Designing a Helical Minibinder Against a DUF937 Protein

The target is a DUF937 domain-containing protein from the bacterial family Alcaligenaceae. Its site is a largely helical surface formed by segments near both ends of the chain shown, where hydrophobic side chains lie among serines and glutamines.

Target sequence: MSFLNSLMSVASAALNPAQQERASLIPALVSLVNKFPGGLNGLIQTFKQGGLAKVVTSWMSSGEKLPVSMGQLEQVLGNKAVATMANDSGLSESKVLSHLTELLPALIGAFSSSDNASEPSGALDVQSVIAMLMKDR

The starting binder has 84 residues and meets the site mainly through its second helix.

Starting sequence: SEEEKEEKIEKKIMKGSIKRVKKFLKKAIKNLKVLKKGSIPVEIFYVEIKTIQKYYNKYKDYFKEMLKELEKLLKELIEKKKNN

Backbone model:
């Protein structure tokens, strides 16, 4: 047990609190997306049908990215999905939504700009998503 | 019941998380045996260690042997640095 605590101390010292929270949330986000009907594409379609088509399209383009609010995210994702991510990450629902306002545009933007443009199928991998989202500050 | 459905989903998430962590530990041990630097980003390291902490008490038999080997390799690496 003390060895595991030592490893955690080393890892925590390399990240600020916001980075620790974002890193903790990414596995929960990946789980949500992989379970979502149609995967990430299905989630994108849900944003479009929820009145945020212009916003989500901006995330997929090279132009200026339009912001999304915590309330808009909660409305699109639903209370159960937010609660599940909070439980999985150890964060409050408010912190989950706050971080998602940054993480979802980044994920969707990275999805559209990588080699997935030709084939958007397949499940997201936690370690790959961390590399995409935490590497690009 | 709704409780049984929720327990099944949580168990599936947990099994996936355990599988991922085992793979990470095997890679970490392999990298240390060949003294390979910088192959695991700190953010990935943080997430996987936190996952081990979350599930350790329930799955300690899965983690115990791999963590012992990792600790041994890290201690050997620290001793080599002291001698150099």
């Amino acid at each position: 047990m003390s060895f595991l605590n030592s490893l955690m101390s080393v890892a925590s010292a390399a990240l600020n609190p916001a980075q620790q929270e974002r890193a903790s949330l990414i596995p929960a986000l990946v789980s949500l997306v992989n379970k979502f009907p149609g995967g990430l594409n299905g989630l994108i379609q849900t944003f479009k049908q929820g009145g945020l088509a212009k916003v989500v399209t901006s995330w997929m383009s090279s132009g200026e990215k339009l912001p999304v609010s915590m309330g808009q995210l909660e409305q699109v994702l639903g209370n159960k999905a937010v609660a599940t991510m909070a439980n999985d990450s150890g964060l409050s629902e408010s912190k989950v939504l706050s971080h998602l306002t940054e993480l979802l545009p980044a994920l969707i933007g990275a999805f559209s700009s990588s080699d997935n443009a030709s084939e958007p199928s397949g499940a997201l991998d936690v370690q790959s998503v961390i590399a995409m989202l935490m590497k690009d500050r | 019941s709704e409780e049984e459905k929720e327990e099944k989903i949580e168990k599936k998430i947990m099994k996936g998380s355990i599988k991922r962590v085992k793979k990470f530990l095997k890679k970490a041990i392999k990298n240390l045996k060949v003294l390979k630097k910088g192959s695991i980003p700190v953010e990935i390291f943080y997430v996987e260690i936190k996952t081990i902490q979350k599930y350790y008490n329930k799955y300690k038999d899965y983690f115990k042997e791999m963590l012992k080997e990792l600790e041994k390799l890290l201690k050997e690496l620290i001793e080599k640095k002291k001698n150099n």

All structures here are computed rather than measured, as is every judgment of whether a mutation strengthens binding, weakens it or leaves it alone. Each candidate is made from the best design so far, called the template. Mutations are always in the binder.

The first candidate changes lysine 50 to glutamate and is inferior by the score. In the template, Lys50 on the second helix lies against target Met8 and Ser24 and hydrogen bonds to the serine. The mutant has no reliably predicted binding arrangement. Glutamate is shorter and oppositely charged, and either difference could be responsible.

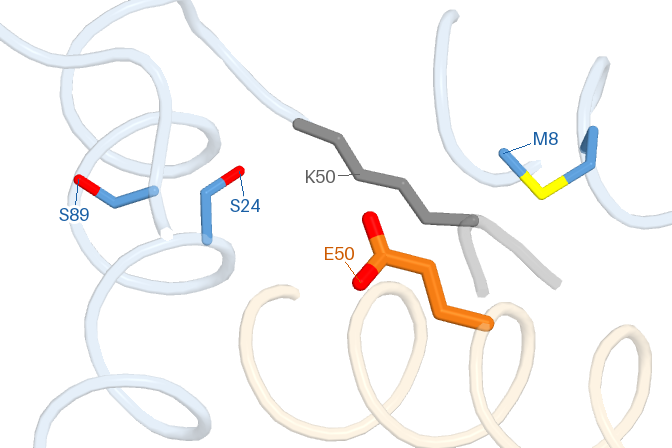
Lysine 50 to glutamate near target Met8, Ser24 and Ser89, with the old side chain gray, the new one orange and target residues blue. These views use one predicted model apiece and draw its polar contacts as dashes; the text counts only contacts that most of the models share.

Mutating leucine 67 to tyrosine also gives an inferior score. Leu67, farther along the second helix, only grazes target Phe3, and with tyrosine the binder cannot be placed with confidence. There may be too little room here for a large ring with a polar tip.

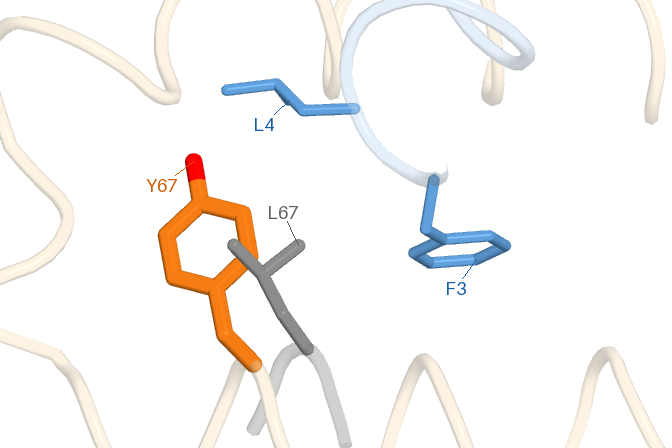
Leucine 67 to tyrosine, overlaid on the template's pose, with target Phe3 and Leu4.

With glutamate 71 changed to alanine, the candidate is inferior to the template. Glu71 sits one helical turn beyond Leu67 and rests against target Phe3, whereas the mutant's position is uncertain. Even a charged residue can cover a ring with its methylene groups, and alanine is probably too short to do so.

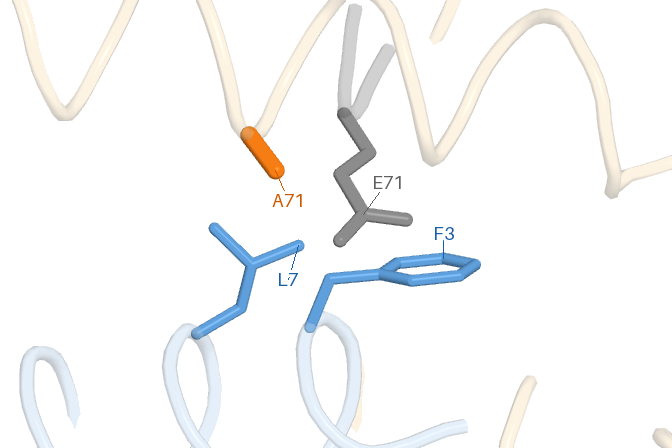
Glutamate 71 to alanine, with target Phe3 and Leu7.

Arginine 20 to valine, in the first helix, is inferior by the score. Arg20 reaches target Val126 in the template, but no dependable complex emerges for the mutant. Although valine might seem a natural partner for another valine, it gives up arginine's reach and polar end and is less favorable in a helix, any of which may matter.

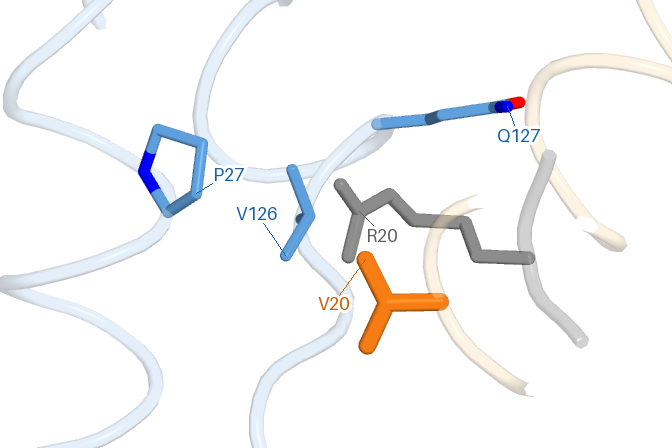
Arginine 20 to valine, overlaid on the template's pose, with target Pro27, Val126 and Gln127.

The next candidate, tyrosine 46 to threonine, proves inferior. Tyr46 projects from the second helix into the middle of the site, among target Met8, Ala11, Ser12, Leu15, Gln20 and Ala23. The threonine variant has no trustworthy placement. Such a small side chain would probably leave much of this pocket empty.

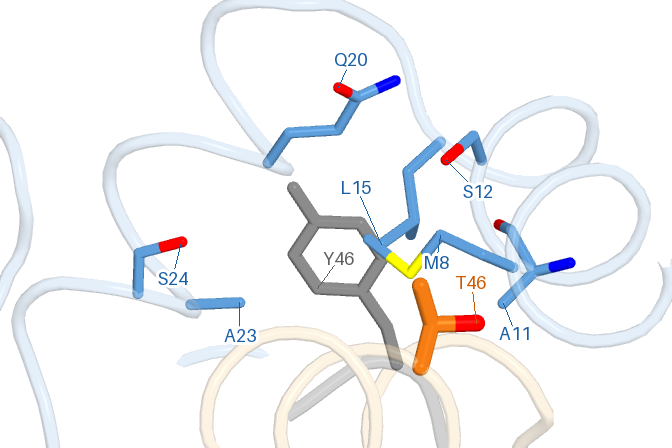
Tyrosine 46 to threonine, overlaid on the template's pose, with target residues including Met8, Leu15 and Ala23.

Changing tyrosine 46 to lysine likewise yields an inferior score. The ring's broad contacts again give way to an uncertain complex. Lysine is long, but it is also narrow, flexible and charged, so the two substitutions together suggest that the pocket prefers a broad, mostly nonpolar side chain.

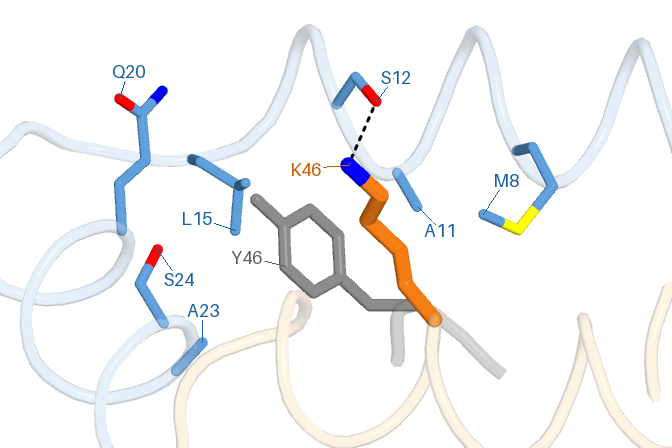
Tyrosine 46 to lysine, with target residues including Met8, Ser12 and Gln20.

The mutation of glutamate 48 to methionine is inferior by the score. From the second helix, Glu48 forms a hydrogen bond with target Gln127. Methionine is a poor substitute for a carboxylate as an acceptor, which may explain the result, although the mutant is modelled too uncertainly to show its contacts.

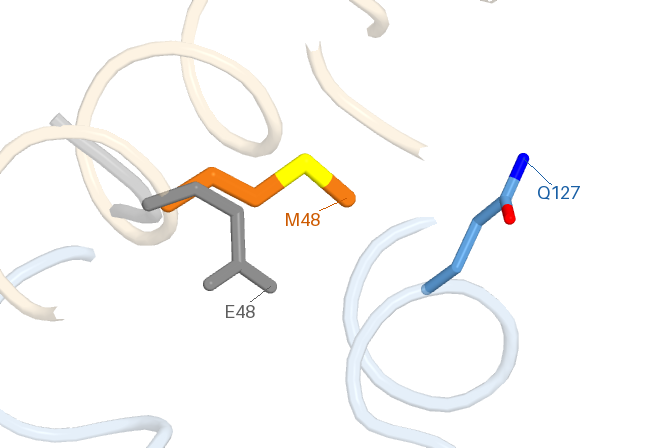
Glutamate 48 to methionine, with target Gln127.

Glutamine 53 to valine produces an inferior candidate. Gln53 lies along target Leu4 and Met8, while the valine variant cannot be reliably positioned. Hydrophobic neighbors do not guarantee that a hydrophobic replacement will fit. Valine is short and branches next to the backbone, so it may fail to span the gap or may unsettle the second helix.

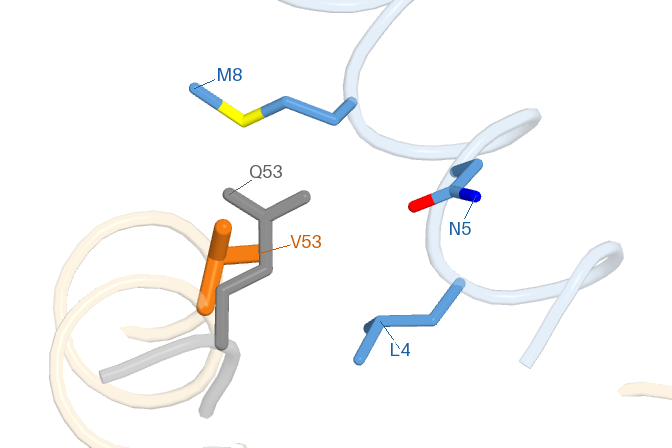
Glutamine 53 to valine, overlaid on the template's pose, with target Leu4, Asn5 and Met8.

When leucine 74 is changed to methionine, the score is about the same. Leu74, late in the second helix, touches target Phe3, and the longer methionine keeps that contact while also reaching target Leu7. The added contact brings no clear predicted benefit, and the starting design remains the template.

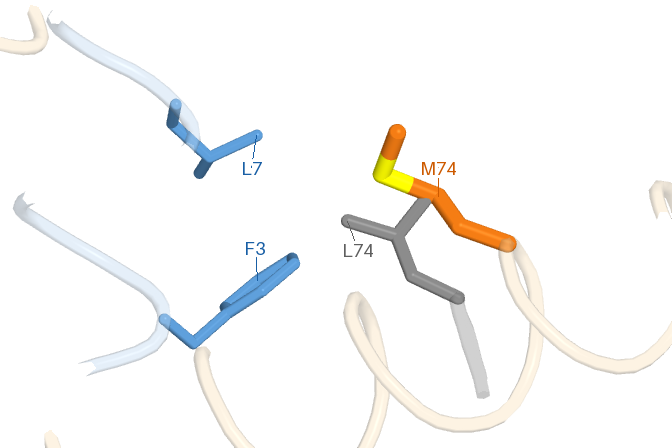
Leucine 74 to methionine, with target Phe3 and Leu7.

Glutamate 43 to isoleucine is roughly level with the template. Early in the second helix, Glu43 meets target Leu15 and Met134, whereas isoleucine meets Ile130 and Met134. Elsewhere, binder Phe24 and Leu32 gain contact with target Leu7, and binder Leu25 with target Phe3. Binder Arg20, Val42 and Gln53, however, part from target Val126, Ala14 and Met8, respectively. The gains and losses may simply cancel, and the mutation is not kept.

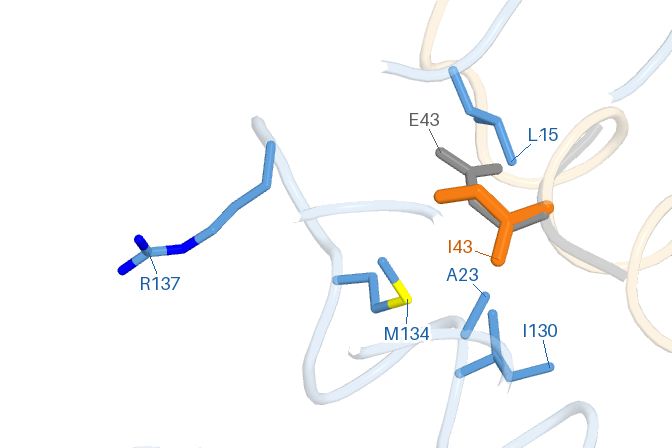
Glutamate 43 to isoleucine, with target residues including Leu15, Ile130 and Met134.

A double mutation, glutamate 43 to histidine with tyrosine 46 to arginine, is inferior by the score. It replaces both the side chain lying against target Leu15 and Met134 and the ring in the central pocket, and no convincing complex is predicted. Loss of the ring would fit the earlier results at position 46, but the effects of the two mutations cannot be separated.

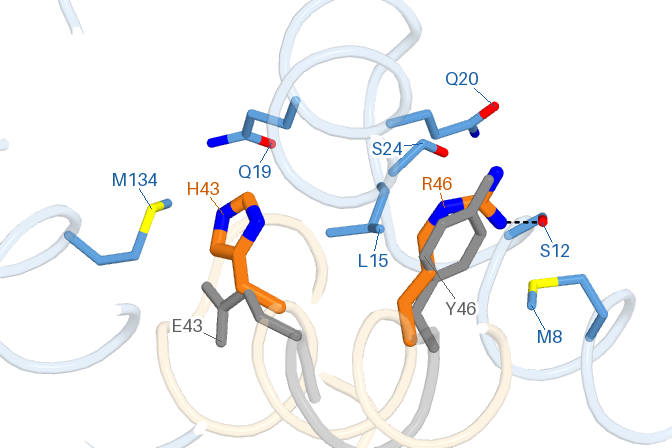
Glutamate 43 to histidine and tyrosine 46 to arginine, with target residues including Met8, Leu15, Gln19 and Met134.

Leucine 74 to lysine is superior by the score and becomes the template. Where leucine touches only target Phe3, lysine lies against Phe3, Ser6 and Leu7. The binder also shifts on the site. Its Ile13, Leu25 and Leu35 gain contacts with target Asp125, Leu7 and Val10, respectively, while its Arg20, Glu43 and Ile44 lose those with target Val126, Leu15 and Gln127.

Lysine's hydrocarbon stem can cover nonpolar groups while its charged tip stays in water, which plausibly suits this mixed patch. Since methionine also reaches target Leu7 without clear benefit, the advantage more likely comes from the polar end, the serine contact or the overall shift.

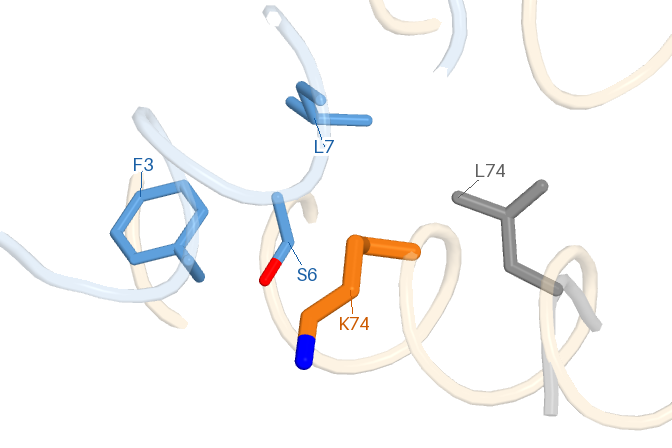
Leucine 74 to lysine, with the earlier binder overlaid on the new pose, beside target Phe3, Ser6 and Leu7.

On this template, methionine 14 to tryptophan is far inferior. Met14, in the first helix, has no persistent contact with the target, yet the mutant lacks a credible binding arrangement. Interface contacts do not explain so large a drop. One possibility is that the bulky indole disturbs the binder's own fold.

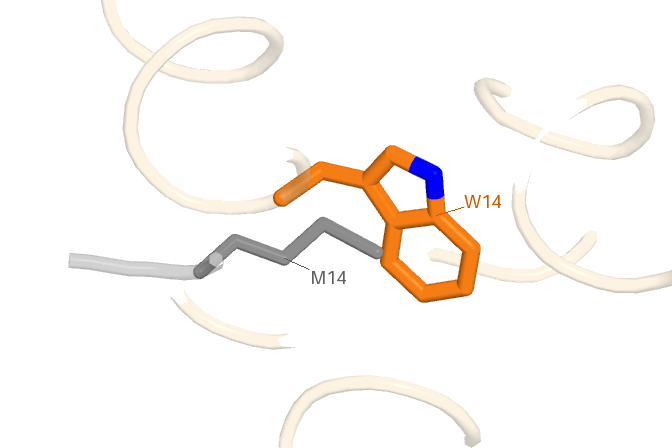
Methionine 14 to tryptophan, with no target residue near enough to be drawn.

Changing proline 41 to glutamate gives a superior score, and Glu41 joins Lys74 in the template. Neither side chain makes lasting contact with the target, so the contacts offer no explanation. The position lies near the beginning of the second helix, where a negative charge can stabilize the helix end and removing proline may let the backbone adjust.

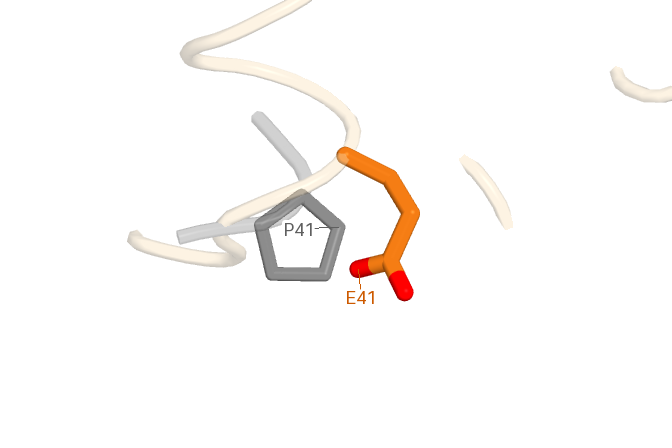
Proline 41 to glutamate, with no target residue within drawing range.

The candidate carrying serine 17 to leucine is inferior and is set aside. Ser17, in the first helix, just brushes target Val126, and leucine finds no stable partner on the target despite its size. Binder Phe45 gains contact with target Leu7, but the template's salt bridge from binder Glu6 to target Lys35 disappears. Binder Ile9 and Tyr46 also lose touch with target Asn34 and Ser12, respectively. The larger residue may alter how the first helix sits.

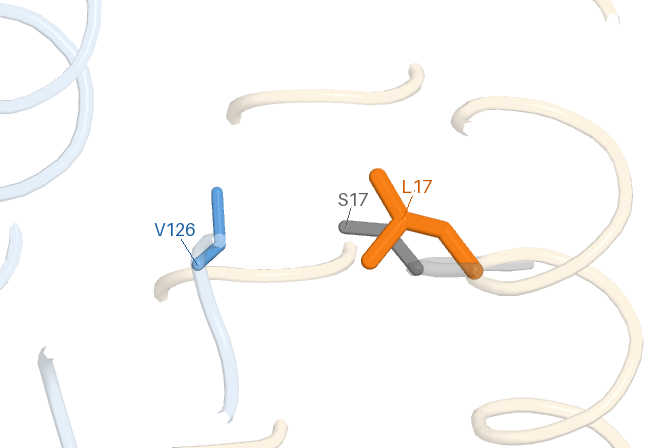
Serine 17 to leucine, with target Val126.

Together, isoleucine 9 to methionine and valine 42 to alanine are inferior by the score. In the first helix, Ile9 rests on target Asn34, whereas methionine holds no consistent contact. In the second, Val42 covers target Ala11, Ala14 and Leu15, of which alanine retains only Leu15. The salt bridge between binder Glu6 and target Lys35 is lost as well. Both mutations thin the interface, so either could be responsible, and neither is kept.

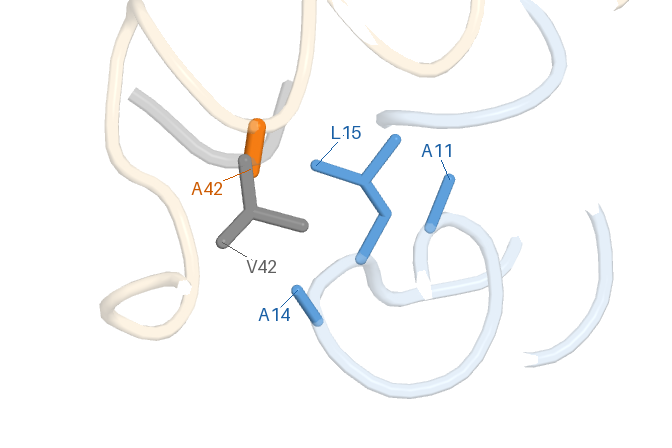
Valine 42 to alanine, with target Ala11, Ala14 and Leu15.

Pairing tyrosine 46 to phenylalanine with lysine 54 to leucine gives a superior candidate, and both mutations are kept. In the template, Tyr46 fills its pocket and by now also touches and hydrogen bonds to target Ser24. Phenylalanine gives up that bond but preserves all the packing. Two turns along the second helix, Lys54 forms a salt bridge with target Asp88, whereas leucine lies against both Asp88 and Pro27 of the target. Nonpolar packing appears to make up for the lost polar interactions, although neither mutation is tested alone and the gain belongs to the pair.

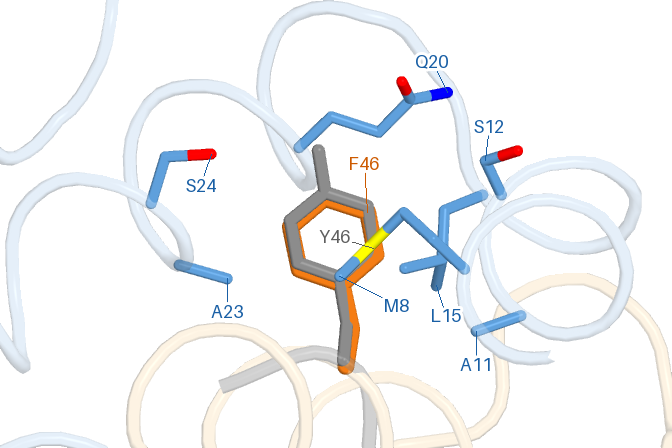
Tyrosine 46 to phenylalanine, with target residues including Met8, Leu15, Ala23 and Ser24.

The best design overall thus combines proline 41 to glutamate, tyrosine 46 to phenylalanine, lysine 54 to leucine and leucine 74 to lysine. It is far superior to the starting design by the score, and its interface is predicted with confidence.

Final sequence: SEEEKEEKIEKKIMKGSIKRVKKFLKKAIKNLKVLKKGSIEVEIFFVEIKTIQLYYNKYKDYFKEMLKELEKLKKELIEKKKNN

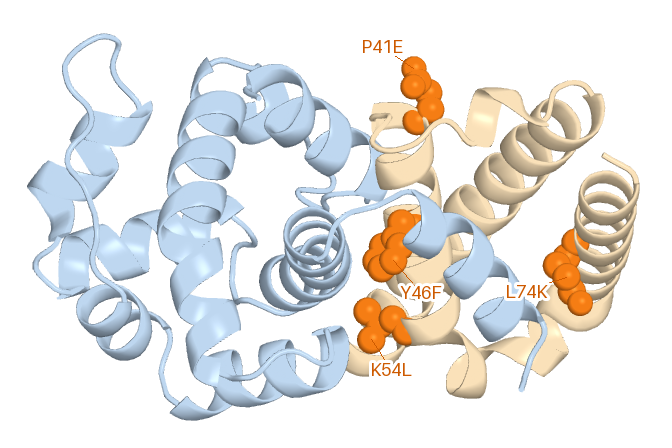
The whole final complex, with the target pale blue, the binder pale orange and side chains that differ from the start shown as orange spheres.

For this target, the predictions favor a helix with a largely hydrophobic face, centered on an aromatic ring at binder position 46 that fills the pocket around target Met8, Leu15 and Ala23. The ring needs no hydroxyl, at least when Leu54 is present to cover target Pro27. Around it, binder Val42, Val47 and Ile49 supply further nonpolar packing. Farther along the helix, binder Leu67, Leu70, Glu71 and Lys74 gather around target Phe3, and long side chains with charged tips are preferred at positions 71 and 74.

The favored design also has polar contacts around this core. Binder Glu6 and Glu43 pair with target Lys35 and Arg22, and binder Arg20 and Gln53 hydrogen bond to target Gln127 and Asn5. Glutamate is preferred to proline at binder position 41, even without a steady target contact.

The predictions argue against threonine or lysine in the central pocket, charge reversal at binder Lys50, and the hydrophobic replacements tried at binder Arg20, Glu48 and Gln53. They also discourage added bulk at binder positions 14, 17 and 67, where little or no contact with the target does not mean that a residue is free to change.